# Minibinder design review: the Act minimal PKS acyl carrier protein

Target, the Act minimal PKS acyl carrier protein from Actinomadura: MAQERPITLTDLVLVLRDCAGEDEGVDLAGDIADRAFTDLGYDSVAMMEVSARMVERFGLELDEDRLFTLGTPAEMLRCLNQAAAGDGEARR

Starting design, an 89-residue minibinder: SRRRMIRRVLVLLGHEAKFAFKLGIKEVEELRRLIEEFKKEATKEIGEKLIEVINKIMEKINKSDKLSQIEKDMLQDGADYIINANRSL

A model of the two together, with the target as the first chain:
């Protein structure tokens, strides 16, 4: 079902927490939208997992490689919501 | 844990296969077959076969002009994780 609803920072935080290793000690409380993923403790391997999980969880038709190179939660959420709203197809 | 590691390995293998397929790299068919075997039983022996195929794929990925260096580096990081994880199987 292609229902358009915003993908929120809370949605992303749940995935970020699930992908964090036990020894990473990441602090995802508070206003993290503009903080770099690397400053939050996520390396490239973690971001590849996060990206795959977000696409799968929300059933998005989005190229995951657009996601794991983004620097902040805000940029990722913007990209995810563009895909969800546009359904990933060319609307021309 | 071992289960979390295997889960992450499978995600990373999926990314490698996706990029290999997009680039028309022939080894993707063998990679996909080995991924399915690894899902059934994550053994060191199957992991070693995966690593051999991954190395061939990464050589072609690194030579391609269709990917940014950032994308190549991230895929190499994924390959390195897989290689290291297999030592624990």
């Amino acid at each position: 079902m292609a229902q358009e609803r915003p993908i929120t920072l809370t949605d992303l935080v749940l995935v970020l927490r699930d992908c964090a290793g036990e020894d990473e000690g990441v602090d995802l409380a508070g206003d993290i939208a503009d903080r770099a993923f690397t400053d939050l403790g996520y390396d490239s391997v973690a971001m590849m997992e996060v990206s795959a999980r977000m696409v799968e969880r929300f059933g998005l038709e989005l190229d995951e490689d657009r996601l794991f190179t983004l620097g902040t939660p805000a940029e990722m959420l913007r990209c995810l919501n563009q895909a969800a709203a546009g359904d990933g197809e060319a609307r021309r | 844990s071992r289960r979390r590691m295997i889960r992450r390995v499978l995600v990373l293998l999926g990314h490698e296969a996706k990029f290999a397929f997009k680039l028309g790299i022939k080894e993707v068919e063998e990679l996909r077959r080995l991924i399915e075997e690894f899902k059934k039983e994550a053994t060191k022996e199957i992991g070693e076969k995966l690593i051999e195929v991954i190395n061939k794929i990464m050589e072609k990925i690194n030579k391609s002009d269709k990917l940014s260096q950032i994308e190549k580096d991230m895929l190499q990081d994924g390959a390195d994780y897989i290689i290291n994880a297999n030592r624990s199987l």

The site on the target has a nonpolar middle, formed by V45, M48 and F68, with S44 and T69 alongside. Acidic residues flank it: D18 and E49 on one side, D63, E64 and D65 on the other. The binder meets this surface with helix 1, whose contacts initially run from R7 to K22, and helix 4, from I70 to Y81. All structures and outcomes described here are computed predictions, and none has been tested by experiment.

Each variant is made from the baseline, meaning the best design so far, and is compared with it.

## H15I

Binder H15, in helix 1, lies against target M48, E64 and F68. With isoleucine in its place, the design ranks higher and becomes the baseline. I15 touches only M48 in this model, so the gain does not come from wider contact. A nonpolar side chain probably suits the methionine better than a polar ring that must shed water to sit there.

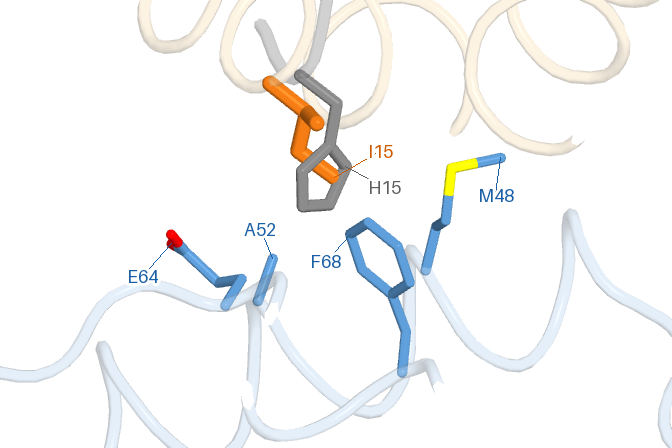
H15I beside target M48, A52, E64 and F68, with the old side chain in gray, the new one in orange and the target's residues in blue. Throughout, dashed lines are the polar contacts of just the one model drawn; some don't hold up in repeat predictions, and the text doesn't count them.

## M74F

In binder helix 4, phenylalanine replaces M74, which touches target S44, M48 and F68. Predicted affinity rises, and the change is carried forward. F74 keeps those partners and reaches target T69, while binder D77 settles against S44. The broad, rigid ring likely covers this patch more fully than flexible methionine does.

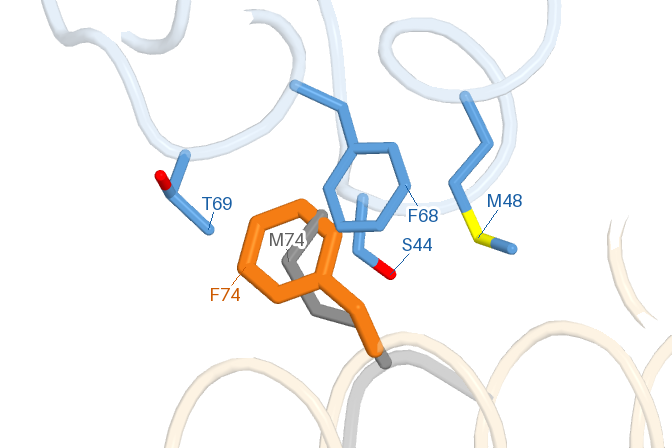
M74F with target S44, M48, F68 and T69.

## R8K

R8, in binder helix 1, hydrogen bonds to the backbone of target C19, rests against A46 and E49, and forms a salt bridge with E49. The lysine variant ranks lower, so R8 stays. K8 touches only target V45, and binder R7 loses its salt bridge to target D18. Positive charge alone seems insufficient: arginine's longer reach and forked tip can engage a backbone carbonyl and a carboxylate together.

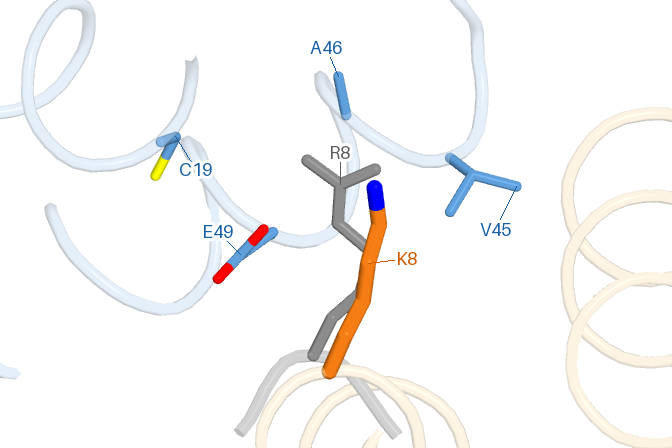
R8K with target C19, V45, A46 and E49.

## L12Y

This variant puts tyrosine at binder L12, a helix 1 residue that sits against target V45 and M48. Predicted affinity falls sharply, and leucine is retained. The binder cannot be placed reliably on the target, leaving no new contacts to interpret. A bulky ring with a polar tip may simply not fit the nonpolar space that leucine occupies.

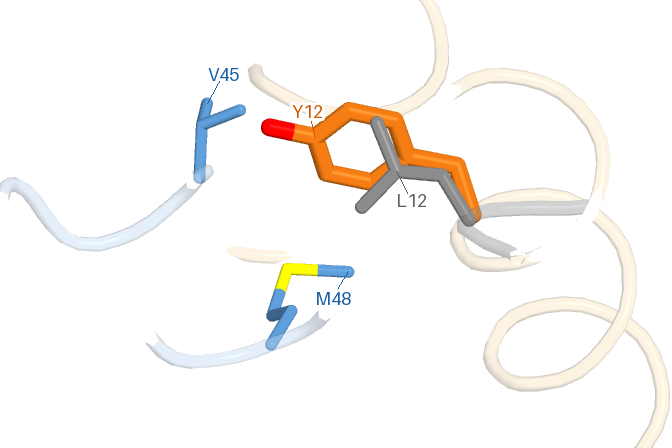
L12Y with target V45 and M48.

## E71K

Binder E71, in helix 4, holds its negative charge close to that of target D65, and lysine reverses the charge. The variant ranks far lower and is set aside. K71 does touch D65 and form a salt bridge with it, but binder L12, K18 and F19 lose their packing against target V45, E64 and D65, respectively. The new pairing may come at the cost of how helix 1 sits.

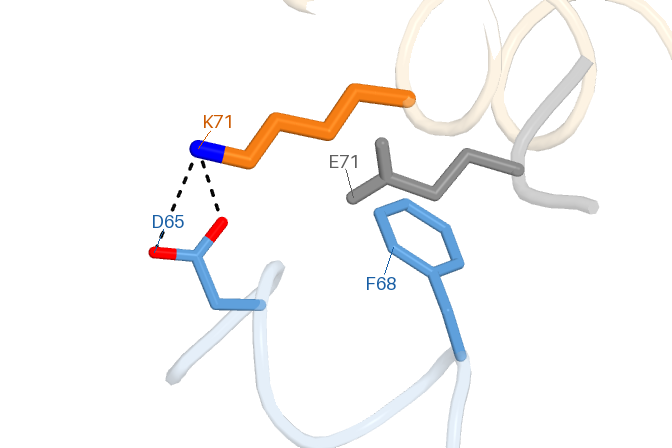
E71K with target D65 and F68.

## D77E

D77, in binder helix 4, nestles against target S44 and hydrogen bonds to it. Lengthening it to glutamate brings a large fall in predicted affinity, so the baseline stands. E77 keeps the hydrogen bond without the close fit, and binder F74 loses target T69, although binder R4 gains a bond to the backbone of target A20. The extra methylene probably upsets the spacing between helix 4 and the target.

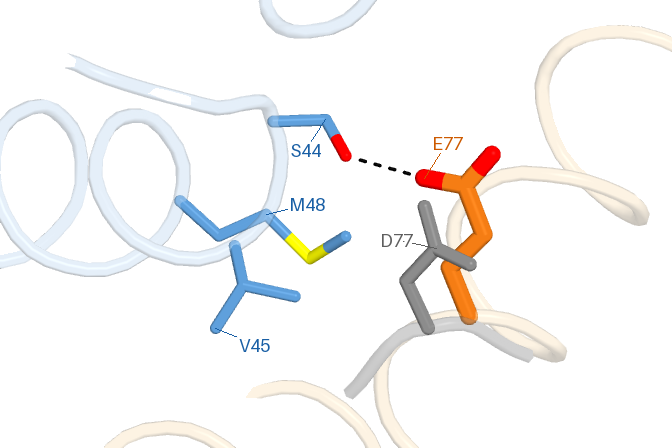
D77E with target S44, V45 and M48.

## F19N

Asparagine replaces binder F19, whose ring extends from helix 1 to target D65 and F68. This design ranks far below the baseline and is dropped. Its bound arrangement is too uncertain to read. A small polar amide presumably cannot supply the broad surface that phenylalanine lays against the target.

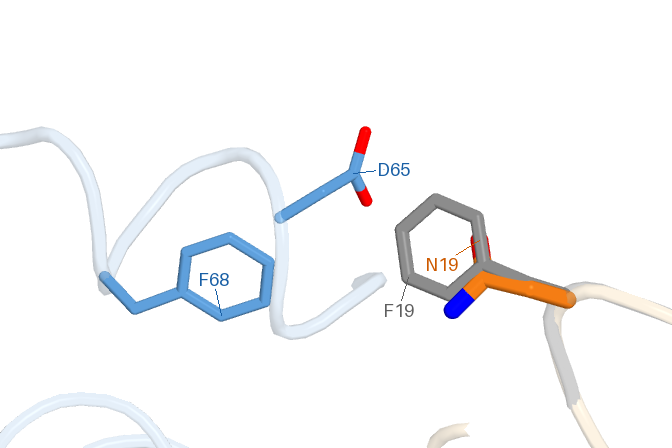
F19N, laid onto the earlier design's pose, with target D65 and F68.

## R8H

Histidine takes the place of binder R8, which engages the target's C19 backbone, A46 and E49. Predicted affinity falls steeply, and the change is not kept. No trustworthy model of the complex emerges. Histidine is shorter than arginine and mostly neutral, so it likely provides neither the reach to C19 nor the attraction to E49.

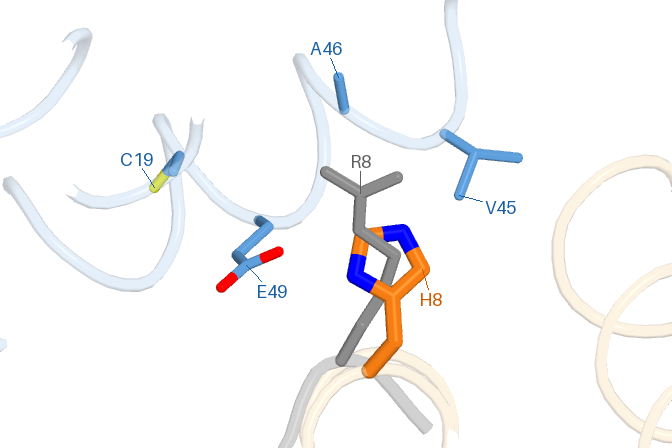
R8H with target C19, V45, A46 and E49.

## K18R

Binder K18, in helix 1, leans on target E64 and forms a salt bridge with it. Changing it to arginine leaves the ranking about the same, and the baseline keeps lysine. R18 touches target D63 and pairs with the charges of D63, E64 and D65, while binder R4 gains a hydrogen bond to the target's C19 backbone. The added salt bridges may be worth little because water competes for them at the edge of the site.

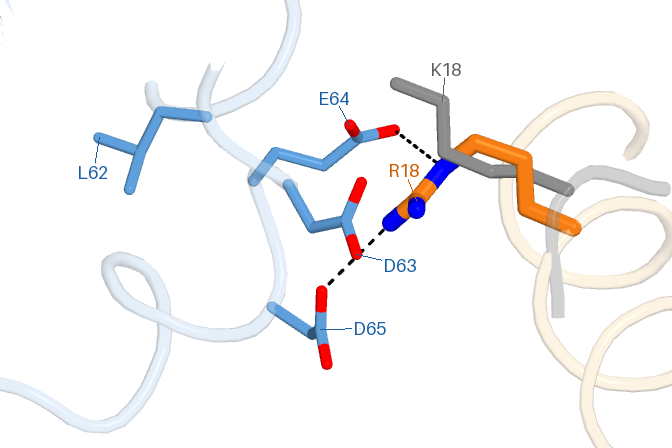
K18R with target L62, D63, E64 and D65.

## V11N

V11, in binder helix 1, rests against target E49 and here becomes asparagine. The variant ranks much lower, so valine stays. N11 touches target E49 and A52, and binder R4 bonds to the target's C19 backbone, but binder R8 loses contact with target A46. These shifts do not clearly explain so large a fall. Partly burying an amide without a hydrogen-bond partner may contribute, as may asparagine's poor tendency to form helices.

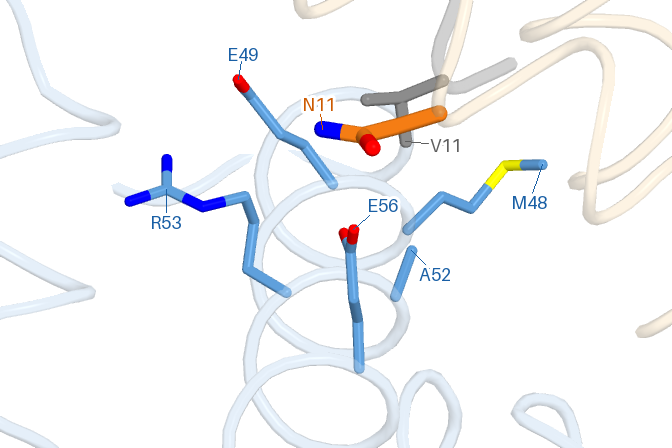
V11N with target M48, E49, A52, R53 and E56.

## K22R

Arginine replaces binder K22, a helix 1 residue with salt bridges to target D63 and D65. Predicted affinity is essentially unchanged, and K22 remains. R22 makes the same salt bridges and also lies against D63. Either positive side chain appears adequate beside these acids.

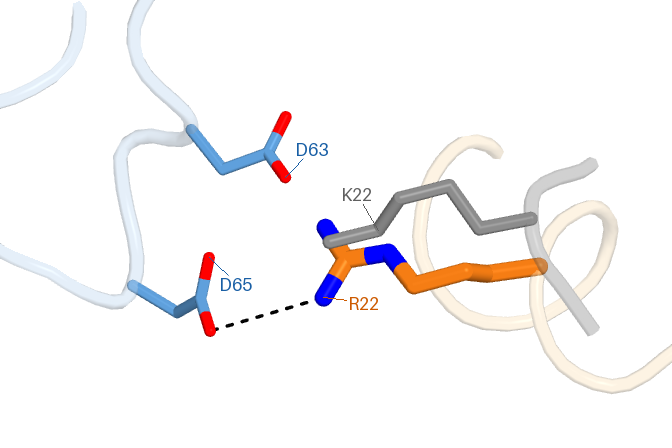
K22R with target D63 and D65.

## R8M

This change swaps binder R8, with its links to target C19, A46 and E49, for methionine. The result ranks far lower and is discarded. M8 touches target V45 and E49 but makes neither the salt bridge nor the backbone hydrogen bond. Binder R4 picks up a bond to the C19 backbone, apparently without making up the loss. A long side chain seems to be of little use here without the charged tip.

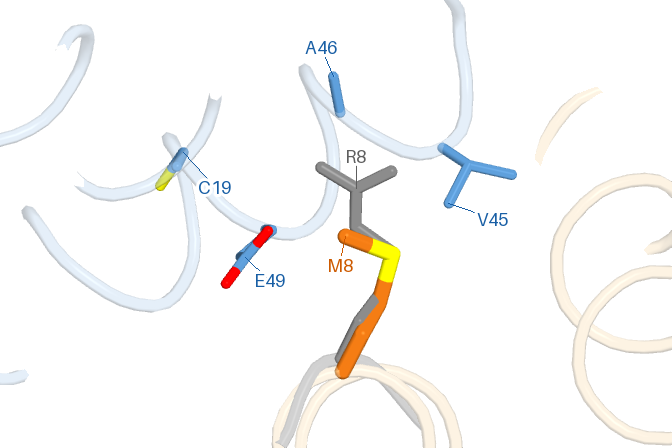
R8M with target C19, V45, A46 and E49.

## R8F

Phenylalanine is substituted for binder R8, the partner of target A46, E49 and the C19 backbone. There is a steep fall in predicted affinity, and arginine is retained. The prediction gives no dependable placement for the binder. The likely difficulty is a bulky, uncharged ring facing a carbonyl and a carboxylate to which it cannot donate hydrogen bonds.

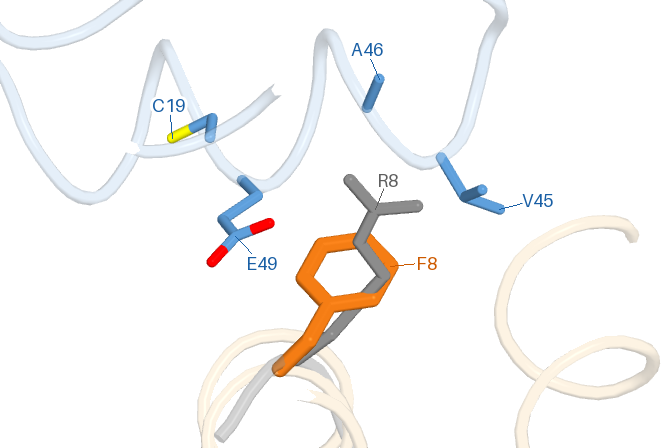
R8F, laid onto the earlier design's pose, with target C19, V45, A46 and E49.

## R8N

Binder R8, which spans target C19, A46 and E49, becomes asparagine. The design ranks much lower, leaving the baseline as it is. How this variant would sit on the target is unresolved. Asparagine can donate hydrogen bonds, but it has no charge to offer E49 and is probably too short to reach the C19 backbone.

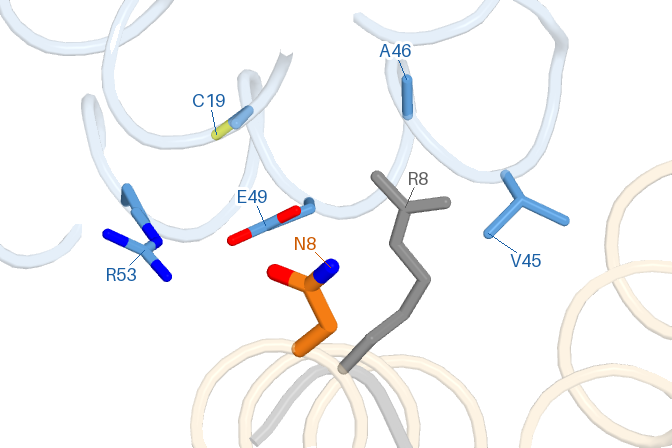
R8N with target C19, V45, A46, E49 and R53.

## E71M

Methionine replaces binder E71, the helix 4 acid that lies near target D65. Predicted affinity rises, and this variant becomes the baseline. M71 fits against target D65 and F68, while binder K18 and F19 give up their packing against target E64 and F68, respectively. The benefit plausibly combines relief of charge repulsion with new nonpolar contact. Taken with E71K, this suggests that the position suits a neutral, hydrophobic side chain better than either charge.

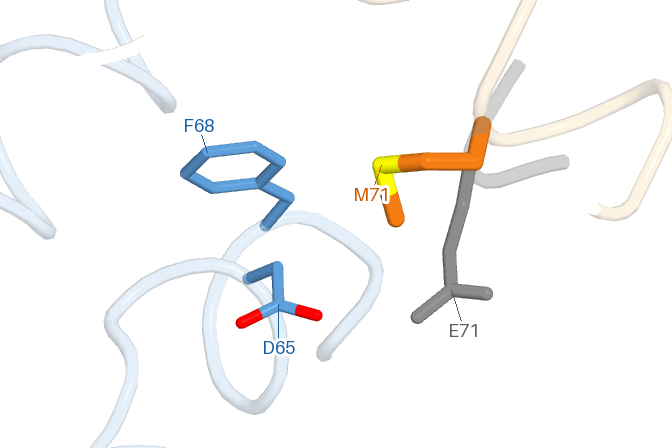
E71M with target D65 and F68.

## F74Y

Binder F74, in helix 4, contacts target S44, M48, F68 and T69, and tyrosine adds a hydroxyl to its ring. The variant ranks about level with the baseline, which keeps phenylalanine. Y74 touches the same residues and gains no hydrogen bond to the target. The ring appears to do the work, with the hydroxyl merely tolerated.

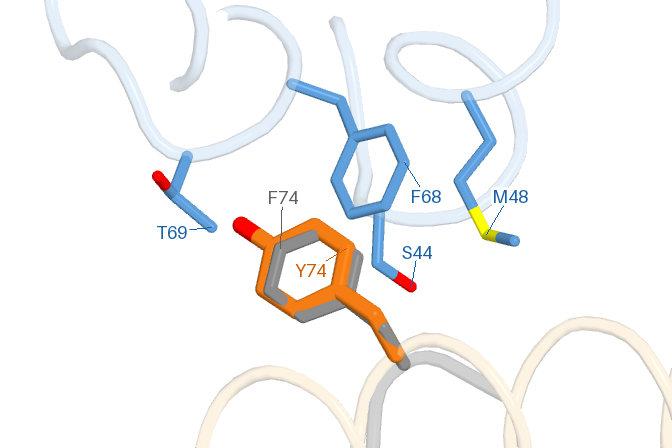
F74Y with target S44, M48, F68 and T69.

## The final design and what the target favors

The best design overall carries H15I, M74F and E71M: SRRRMIRRVLVLLGIEAKFAFKLGIKEVEELRRLIEEFKKEATKEIGEKLIEVINKIMEKINKSDKLSQIMKDFLQDGADYIINANRSL

It ranks far higher than the starting design, and its interface is predicted with confidence. In this model, binder I15 touches target E64 and F68 as well as M48, so all the retained changes meet at target F68. At the other end of the site, binder R4 hydrogen bonds to the target backbone at D18 and A20, and binder R7 at D18.

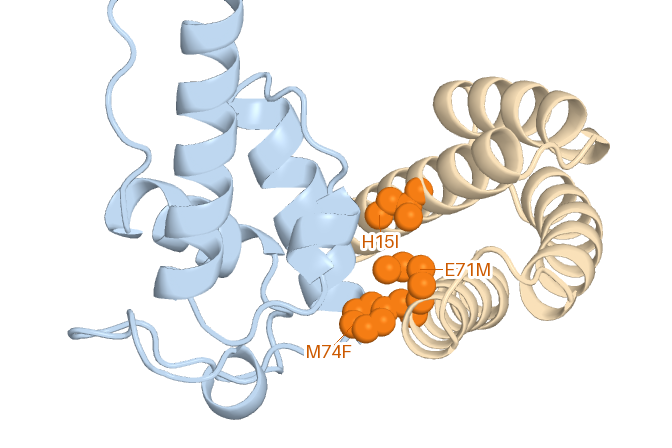
The final complex, with the target in pale blue, the binder in pale orange and the side chains changed by H15I, E71M and M74F as orange spheres.

The predictions favor a well-fitted nonpolar surface over target V45, M48 and F68. The binder supplies it with aliphatic side chains at 12 and 15, methionine at 71 and an aromatic ring at 74, either phenylalanine or tyrosine. Binder V11 and F19 border this patch and appear to need their nonpolar character. Binder Y81 also touches target V45, though no variant tests its contribution.

Among the polar contacts, the predictions are most selective at binder positions 8 and 77. Position 8 favors arginine, which links the target's C19 backbone to E49 and outranks every replacement tried. Position 77 favors the short aspartate against target S44. Binder positions 18 and 22, facing the target's acidic stretch from D63 to D65, accept lysine or arginine about equally.

On this computed evidence, the things to avoid in the binder are replacing R8, enlarging L12 to tyrosine, placing asparagine at 11 or 19, lengthening D77 and leaving a charge at 71. Extra salt bridges do not by themselves raise predicted affinity in these variants, where every gain comes with a hydrophobic side chain near target M48 or F68.